Designing a minibinder against an ArsR family transcriptional regulator

Target, an ArsR family transcriptional regulator from Thermoplasmata: MDPIHISKVLTDEYTIKILTAASRKPVSAYDLCRMYDIPVLRCFNVVKELESLGLLKLEKQIPQTNGNMRKYYGSSIKTATITIENGKLRVKLDWLGRKSGTEESVDLTENKLEILDL

Starting binder: DDEEDEESSREYRERLIEELERILEILRRRFEKGKGREKKNEAKIEQAAALLEKAKRGDDPKEIWELLEDAIDVLFDLNEFFDEEEEEEDEQ

Modelled complex:
């Protein structure tokens, strides 16, 4: 899990809205689009990306009278923390229903400056 | 129920219908282009079109919202299907 990529995703406006809604109760694409005025195709694609990253999970599917299944998604995470400190980017994820979280970090000063080149 | 809420809700419904019609057109073109030519996908395209036509002609806000909710379910499934199978960029 690349901490730069995940922090970029987590700070996206639509990601924040979707995860906030999905943290309260399972939500459908319809719920998300109506609740937050999210452009529909953007909502479809963000939900898909968050599911592929494991940040959303399909929690239930309810059959409809028209033969289709209505999919409801819940947040997989309880808490996400992004820290920039002492030249390091740190991303910490606390997963719902799990004791341990995931933490990834990258040293932003990995490519040292040449000022030590005297 | 509020007059202010109904006017805002009507405007939002109309904008949503237009957006769903654009998405339907995108998915219909993907269907015509290739792998999405299965009868189940054709049926879903027609189902979404019928739901949106009914929503445009409806009078009861609750009924219209139900139609739109169903249309979103169908379009979401179609979008997932084409995303999973379609990699037309490889033909470049």
């Amino acid at each position: 899990m690349d901490p730069i990529h995940i922090s970029k995703v987590l700070t996206d406006e639509y990601t924040i809205k979707i995860l906030t809604a999905a943290s309260r109760k399972p939500v459908s694409a319809y719920d998300l689009c109506r609740m937050y005025d999210i452009p529909v195709l953007r909502c479809f694609n963000v939900v898909k990306e968050l599911e592929s990253l494991g940040l959303l999970k399909l929690e239930k599917q309810i059959p409809q009278t028209n033969g289709n299944m209505r999919k409801y998604y819940g947040s997989s995470i309880k808490t996400a923390t992004i820290t920039i400190e002492n030249g390091k980017l740190r991303v910490k994820l606390d997963w719902l229903g799990r004791k341990s979280g995931t933490e990834e970090s990258v040293d932003l000063t990995e490519n040292k400056l040449e000022i030590l080149d005297l | 129920d509020d007059e202010e809420d109904e006017e805002s809700s009507r405007e939002y419904r109309e904008r949503l219908i237009e957006e769903l019609e654009r998405i339907l057109e995108i998915l219909r073109r993907r269907f015509e282009k290739g792998k999405g030519r299965e009868k189940k996908n054709e049926a879903k395209i027609e189902q979404a079109a019928a739901l949106l036509e009914k929503a445009k002609r409806g009078d009861d806000p609750k009924e219209i919202w139900e139609l739109l909710e169903d249309a979103i379910d169908v379009l979401f499934d179609l979008n997932e299907f084409f995303d999973e199978e379609e990699e037309e960029e490889d033909e470049q």

All structures and binding outcomes here were predicted by computation, and none was checked by measurement.

1. R15M with F76P probably made a much worse binder than the starting template. In helix 3, the binder's Phe76 had rested against the target's Ala29, Phe44, Val47 and Tyr73, while Arg15 in helix 1 made no lasting contact. The variant could not be placed reliably on the target. Proline lacks a backbone NH and tends to break helices, which made it the likelier cause.

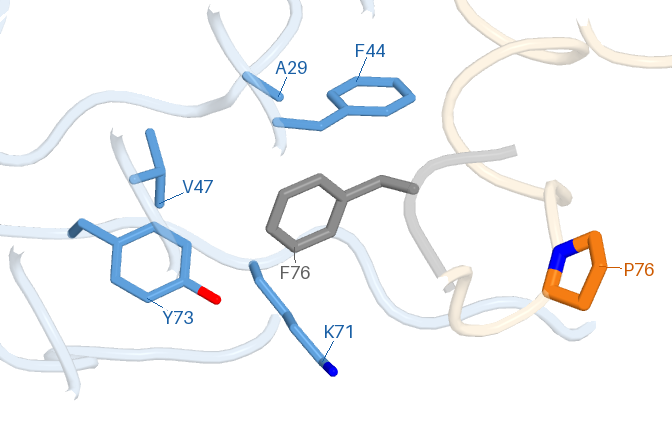
F76P overlaid on the template's pose near target Ala29, Phe44, Val47 and Tyr73, with the old side chain gray, the new one orange and target residues blue. Dashes in these pictures mark polar contacts in a single prediction; the text follows the consensus of the predictions, so the two can differ.

2. For binding to the target, E69L with L75F was predicted to be strongly detrimental. Both changes sat in helix 3. Leu69 still lay against the target's Tyr30 and Arg70 but could not form glutamate's salt bridge to that arginine. Phe75 only grazed the target's Phe44, where leucine had packed, and the binder's Ile72 and Asn79 lost that ring too. Looser packing and a missing polar partner may both have contributed.

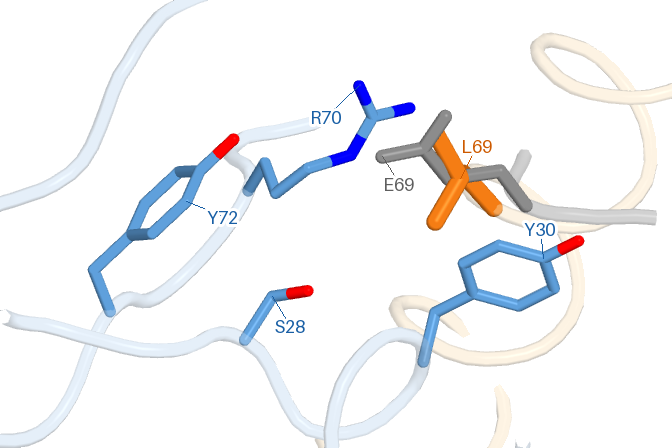
E69L beside the target's Tyr30 and Arg70.

3. For the F76L and E80S variant, predicted affinity declined sharply. Leucine offered less surface to the hydrophobic patch around the target's Phe44, and serine removed the charge that had paired the binder's Glu80 with the target's Lys71. No reliable pose emerged, so there were no new contacts to show which mattered.

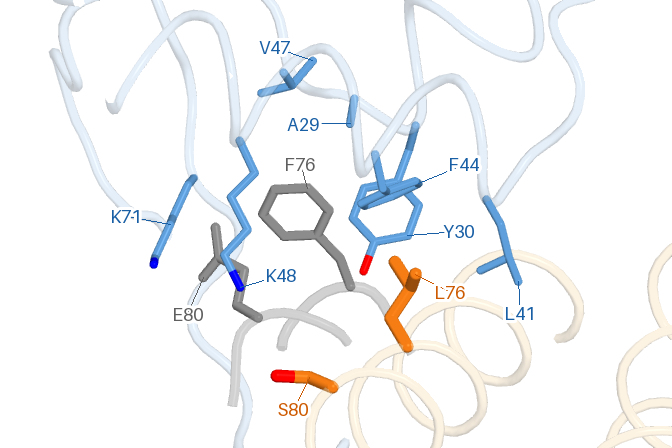
F76L and E80S near the target's Phe44, Val47, Lys48 and Lys71.

4. E19V with D70Q likely gave a far weaker binder. Glu19 in helix 1 had touched the target's Pro39 and Val40 and hydrogen-bonded to the Val40 backbone; valine kept only the packing on Val40. In helix 3, Gln70 traded aspartate's salt bridge with the target's Arg70 for a hydrogen bond to its Asn66. Either loss could have been responsible.

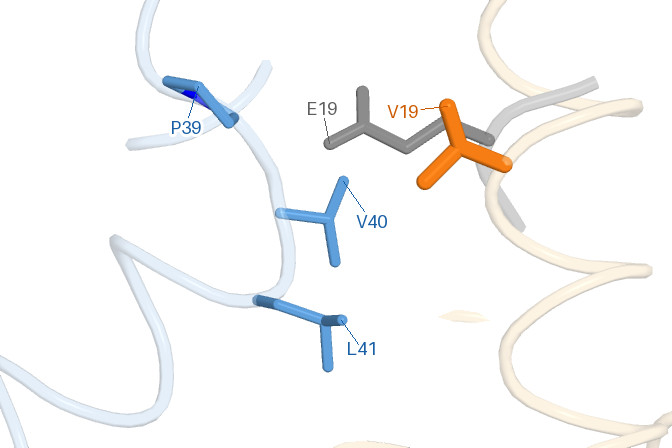
E19V beside the target's Pro39, Val40 and Leu41.

5. A71L with E80S was predicted to benefit binding, and this design became the template. Binder position 71, in helix 3, had no persistent target contact with either side chain, so leucine may have acted within the binder. Ser80 gave up glutamate's bonds to the target's Lys71 and Tyr73 and settled against its Lys48. Those bonds were evidently dispensable, which cast suspicion on F76L in design 3, although that design also lacked Leu71.

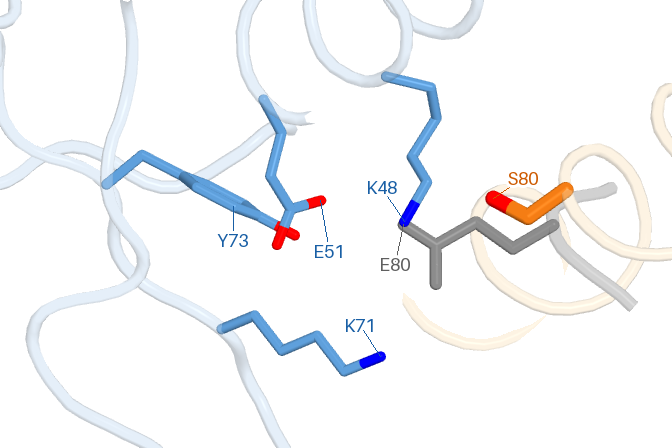
E80S among the target's Lys48, Glu51, Lys71 and Tyr73.

6. With K44Y and E69D, modelled affinity fell steeply. The binder's Lys44, in helix 2, had hydrogen-bonded to the target's Asn68, whereas tyrosine found no steady partner. Asp69 was a carbon shorter than glutamate but retained the packing on the target's Tyr30 and Arg70, and the salt bridge. The lost hydrogen bond was the visible cost, though it did not establish the cause.

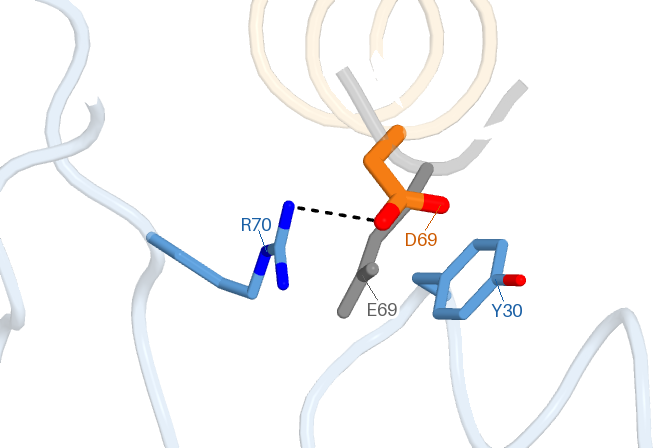
E69D next to the target's Tyr30 and Arg70.

7. L16G with Q47I probably produced a worse binder. Leu16 in helix 1 had only brushed the target's Val40, and glycine lost even that. In helix 2, Ile47 leaned on the target's Asn66 in place of glutamine's hydrogen bond to Asn68. Glycine's flexibility may also have loosened helix 1, a cost that contacts alone would miss.

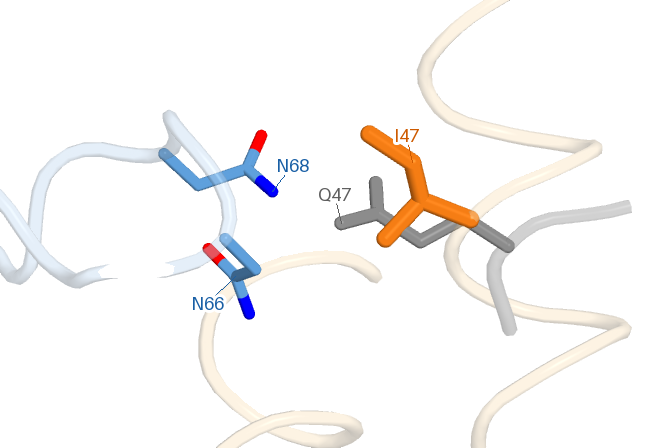
Q47I near the target's Asn66 and Asn68.

8. For target binding, K44R with E69D was computed to be very harmful. This time the binder's Arg44 preserved the hydrogen bond to the target's Asn68. Asp69 again held its salt bridge to the target's Arg70 and added a backbone hydrogen bond, although the binder's Ile72 left the target's Cys33. Since design 6 shared E69D, the shorter side chain became the main suspect, for reasons the contacts did not reveal.

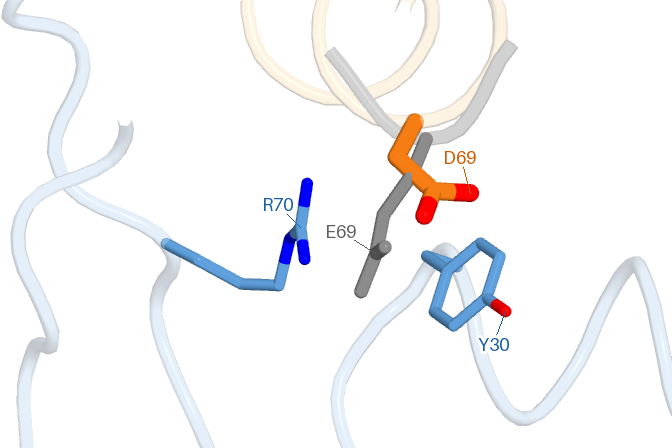
E69D with the target's Tyr30 and Arg70.

9. For the Y12R and W65T variant, predicted affinity held steady, and the template was kept. Tyr12 in helix 1 had hydrogen-bonded to the backbone of the target's Cys33 and lain against Arg34, which Arg12 hardly reached. In helix 3, Thr65 kept tryptophan's contact with the target's Tyr30 but not with Arg34. Covering that arginine with aromatic rings therefore seemed to matter little.

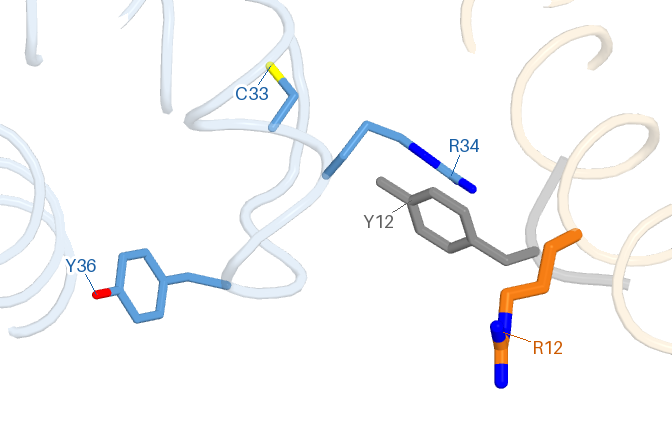
Y12R near the target's Cys33, Arg34 and Tyr36.

10. L16M with Q47T was probably a neutral change, and neither was carried forward. The binder's Met16 packed more fully on the target's Val40 than leucine had. Thr47 lost glutamine's hydrogen bond to the target's Asn68, but the binder's Asp73, Val74 and Asp77 picked up contacts with that residue. Gains and losses may have cancelled, suggesting that Gln47 was replaceable and that glycine contributed to the decline in design 7.

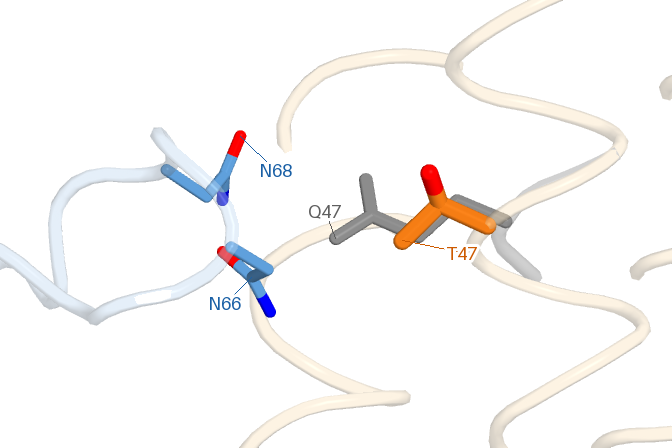
Q47T beside the target's Asn66 and Asn68.

11. E19P with D73E was predicted to be highly detrimental to binding. The binder's Pro19 still touched the target's Val40 but lost the hydrogen bond to its backbone, and proline may have distorted helix 1. In helix 3, the longer Glu73 reached the target's Ser28 and the Tyr30 backbone, giving up aspartate's salt bridge to Arg70. As in design 4, bonds to both Val40 and Arg70 went together, so their effects could not be separated.

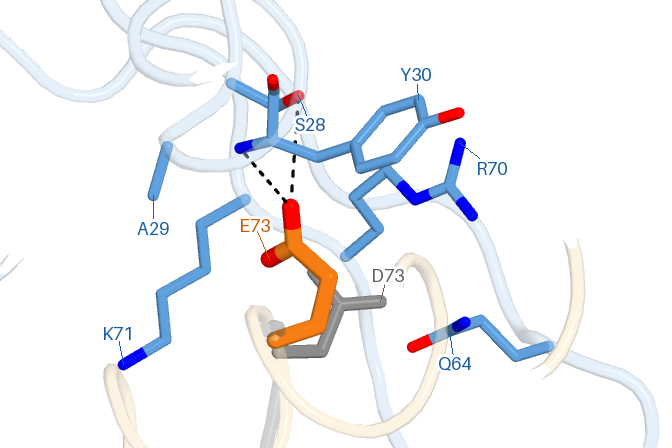
D73E among the target's Ser28, Tyr30 and Arg70.

12. With W65Y and L75S, computed affinity dropped a long way. The binder shifted on the target, and its Tyr65 met Tyr30, Cys33 and Val40, where tryptophan had met Tyr30 and Arg34. The binder's Ser75 no longer reached the target's Phe44. Threonine had been tolerated at position 65, so losing leucine's hydrophobic packing was the more plausible explanation, in line with design 2.

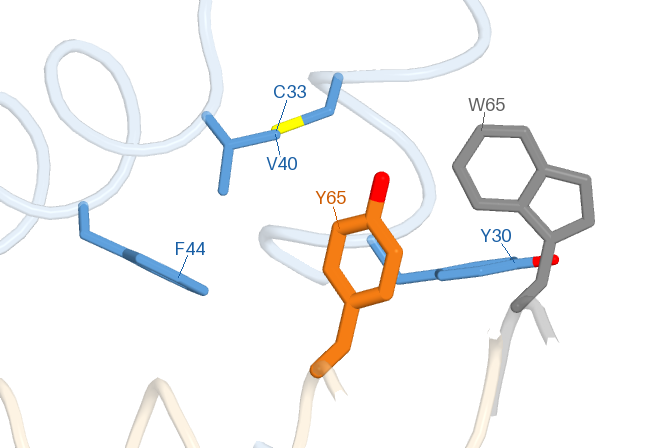
W65Y, with the old binder overlaid on the new pose, near the target's Tyr30, Cys33, Val40 and Phe44.

13. E19W with I72F likely made a much poorer binder. Trp19 covered the target's Pro39 and Val40 without glutamate's backbone hydrogen bond. In helix 3, Phe72 kept isoleucine's contacts with the target's Ala29, Tyr30, Cys33 and Phe44 and added Val40. However, the binder's Leu20 came off Val40 and its Trp65 came off Tyr30, hinting that the larger rings crowded their neighbors.

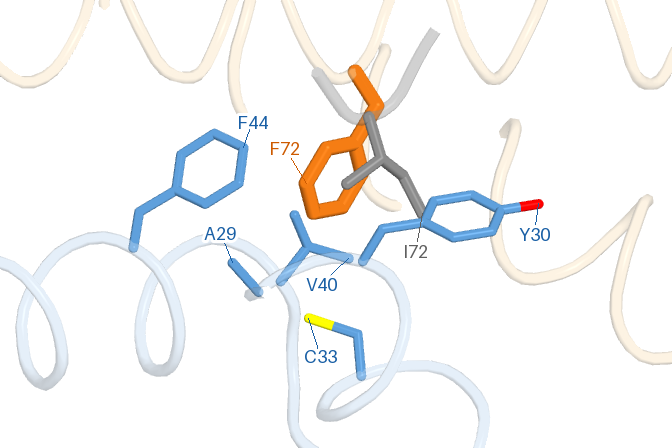
I72F among the target's Ala29, Tyr30, Cys33, Val40 and Phe44.

14. For binding, E69Q with D83I was predicted to be beneficial, and it became the new template. The binder's Gln69 stayed against the target's Tyr30 and Arg70, with a hydrogen bond replacing the salt bridge. Unlike leucine or aspartate, glutamine preserved both glutamate's length and a polar tip. Farther along helix 3, Ile83 packed on the target's Asn45 and Lys48, where aspartate had merely skimmed Asn45. Either change could have supplied the gain.

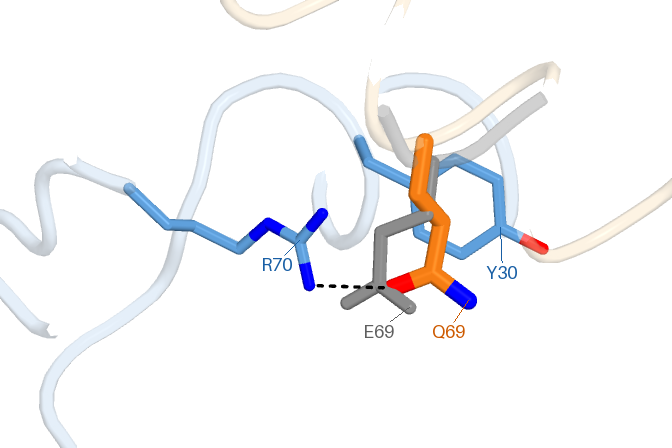
E69Q against the target's Tyr30 and Arg70.

15. For the R15V and S80Y variant, predicted affinity declined. Binder position 15 remained without a steady target contact. Tyr80 kept serine's packing on the target's Lys48 and added hydrogen bonds to Lys48 and Glu51, but the binder's Phe76 lost touch with that lysine. The bulky ring may have disturbed this packing, or valine, a poor helix former, may have weakened helix 1.

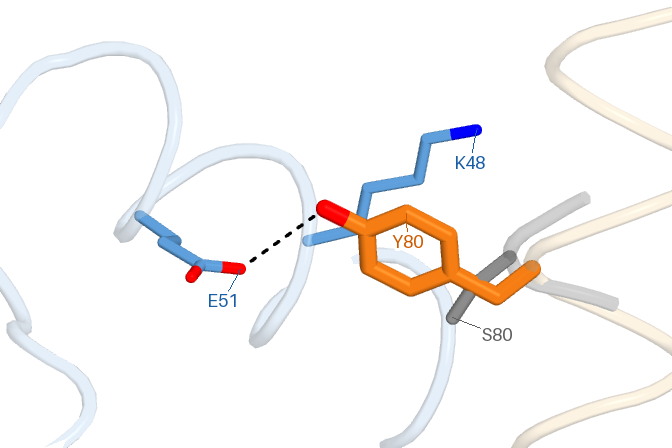
S80Y beside the target's Lys48 and Glu51.

16. Y12W with F76Q probably left binding about the same, so the template stood. The binder's Trp12 lay on the target's Asp37 instead of Cys33 and Arg34. Gln76 gave up much of phenylalanine's packing but stayed on the target's Phe44 and hydrogen-bonded to its Tyr73. That bond, unavailable to leucine or proline, may have compensated, though those two were tried on an earlier template.

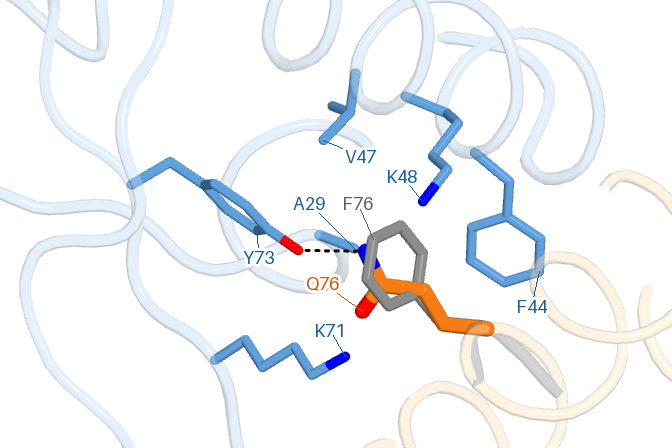
F76Q near the target's Ala29, Phe44, Val47 and Tyr73.

The best overall was design 14, which carried E69Q, A71L, E80S and D83I and was predicted, with a confidently modelled interface, to bind far better than the starting binder.

Final sequence: DDEEDEESSREYRERLIEELERILEILRRRFEKGKGREKKNEAKIEQAAALLEKAKRGDDPKEIWELLQDLIDVLFDLNSFFIEEEEEEDEQ

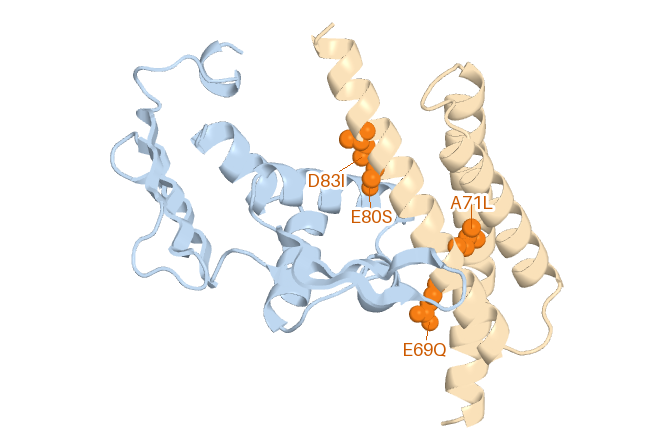
The final complex, with the target pale blue, the binder pale orange and side chains that differ from the start as orange spheres.

The predictions favored a helix 3 that fitted closely over the target's Ala29, Tyr30 and Phe44, using binder Ile72, Leu75 and Phe76. Designs with a larger or smaller residue at 75, or a ring at 72, fared badly. Position 76 accepted phenylalanine or, alongside Y12W, glutamine. On helix 1, Leu20 and Ile23 covered the target's Val40, and every design that removed Glu19 and its hydrogen bond to that residue's backbone did much worse.

Around the target's Arg70, the models favored binder Asp70 and Asp73, with a long polar side chain, glutamine or glutamate, at 69. Near the target's Asn45 and Lys48, they favored a small serine at 80 and a hydrophobic isoleucine at 83, with Leu71 away from the interface. Binder positions 12, 47 and 65 looked more forgiving. The predictions argued against proline or glycine within the helices, aspartate or leucine at 69, and bulk that added contacts at its neighbors' expense. Because every change was tried in a pair, these preferences for single positions remained inferences.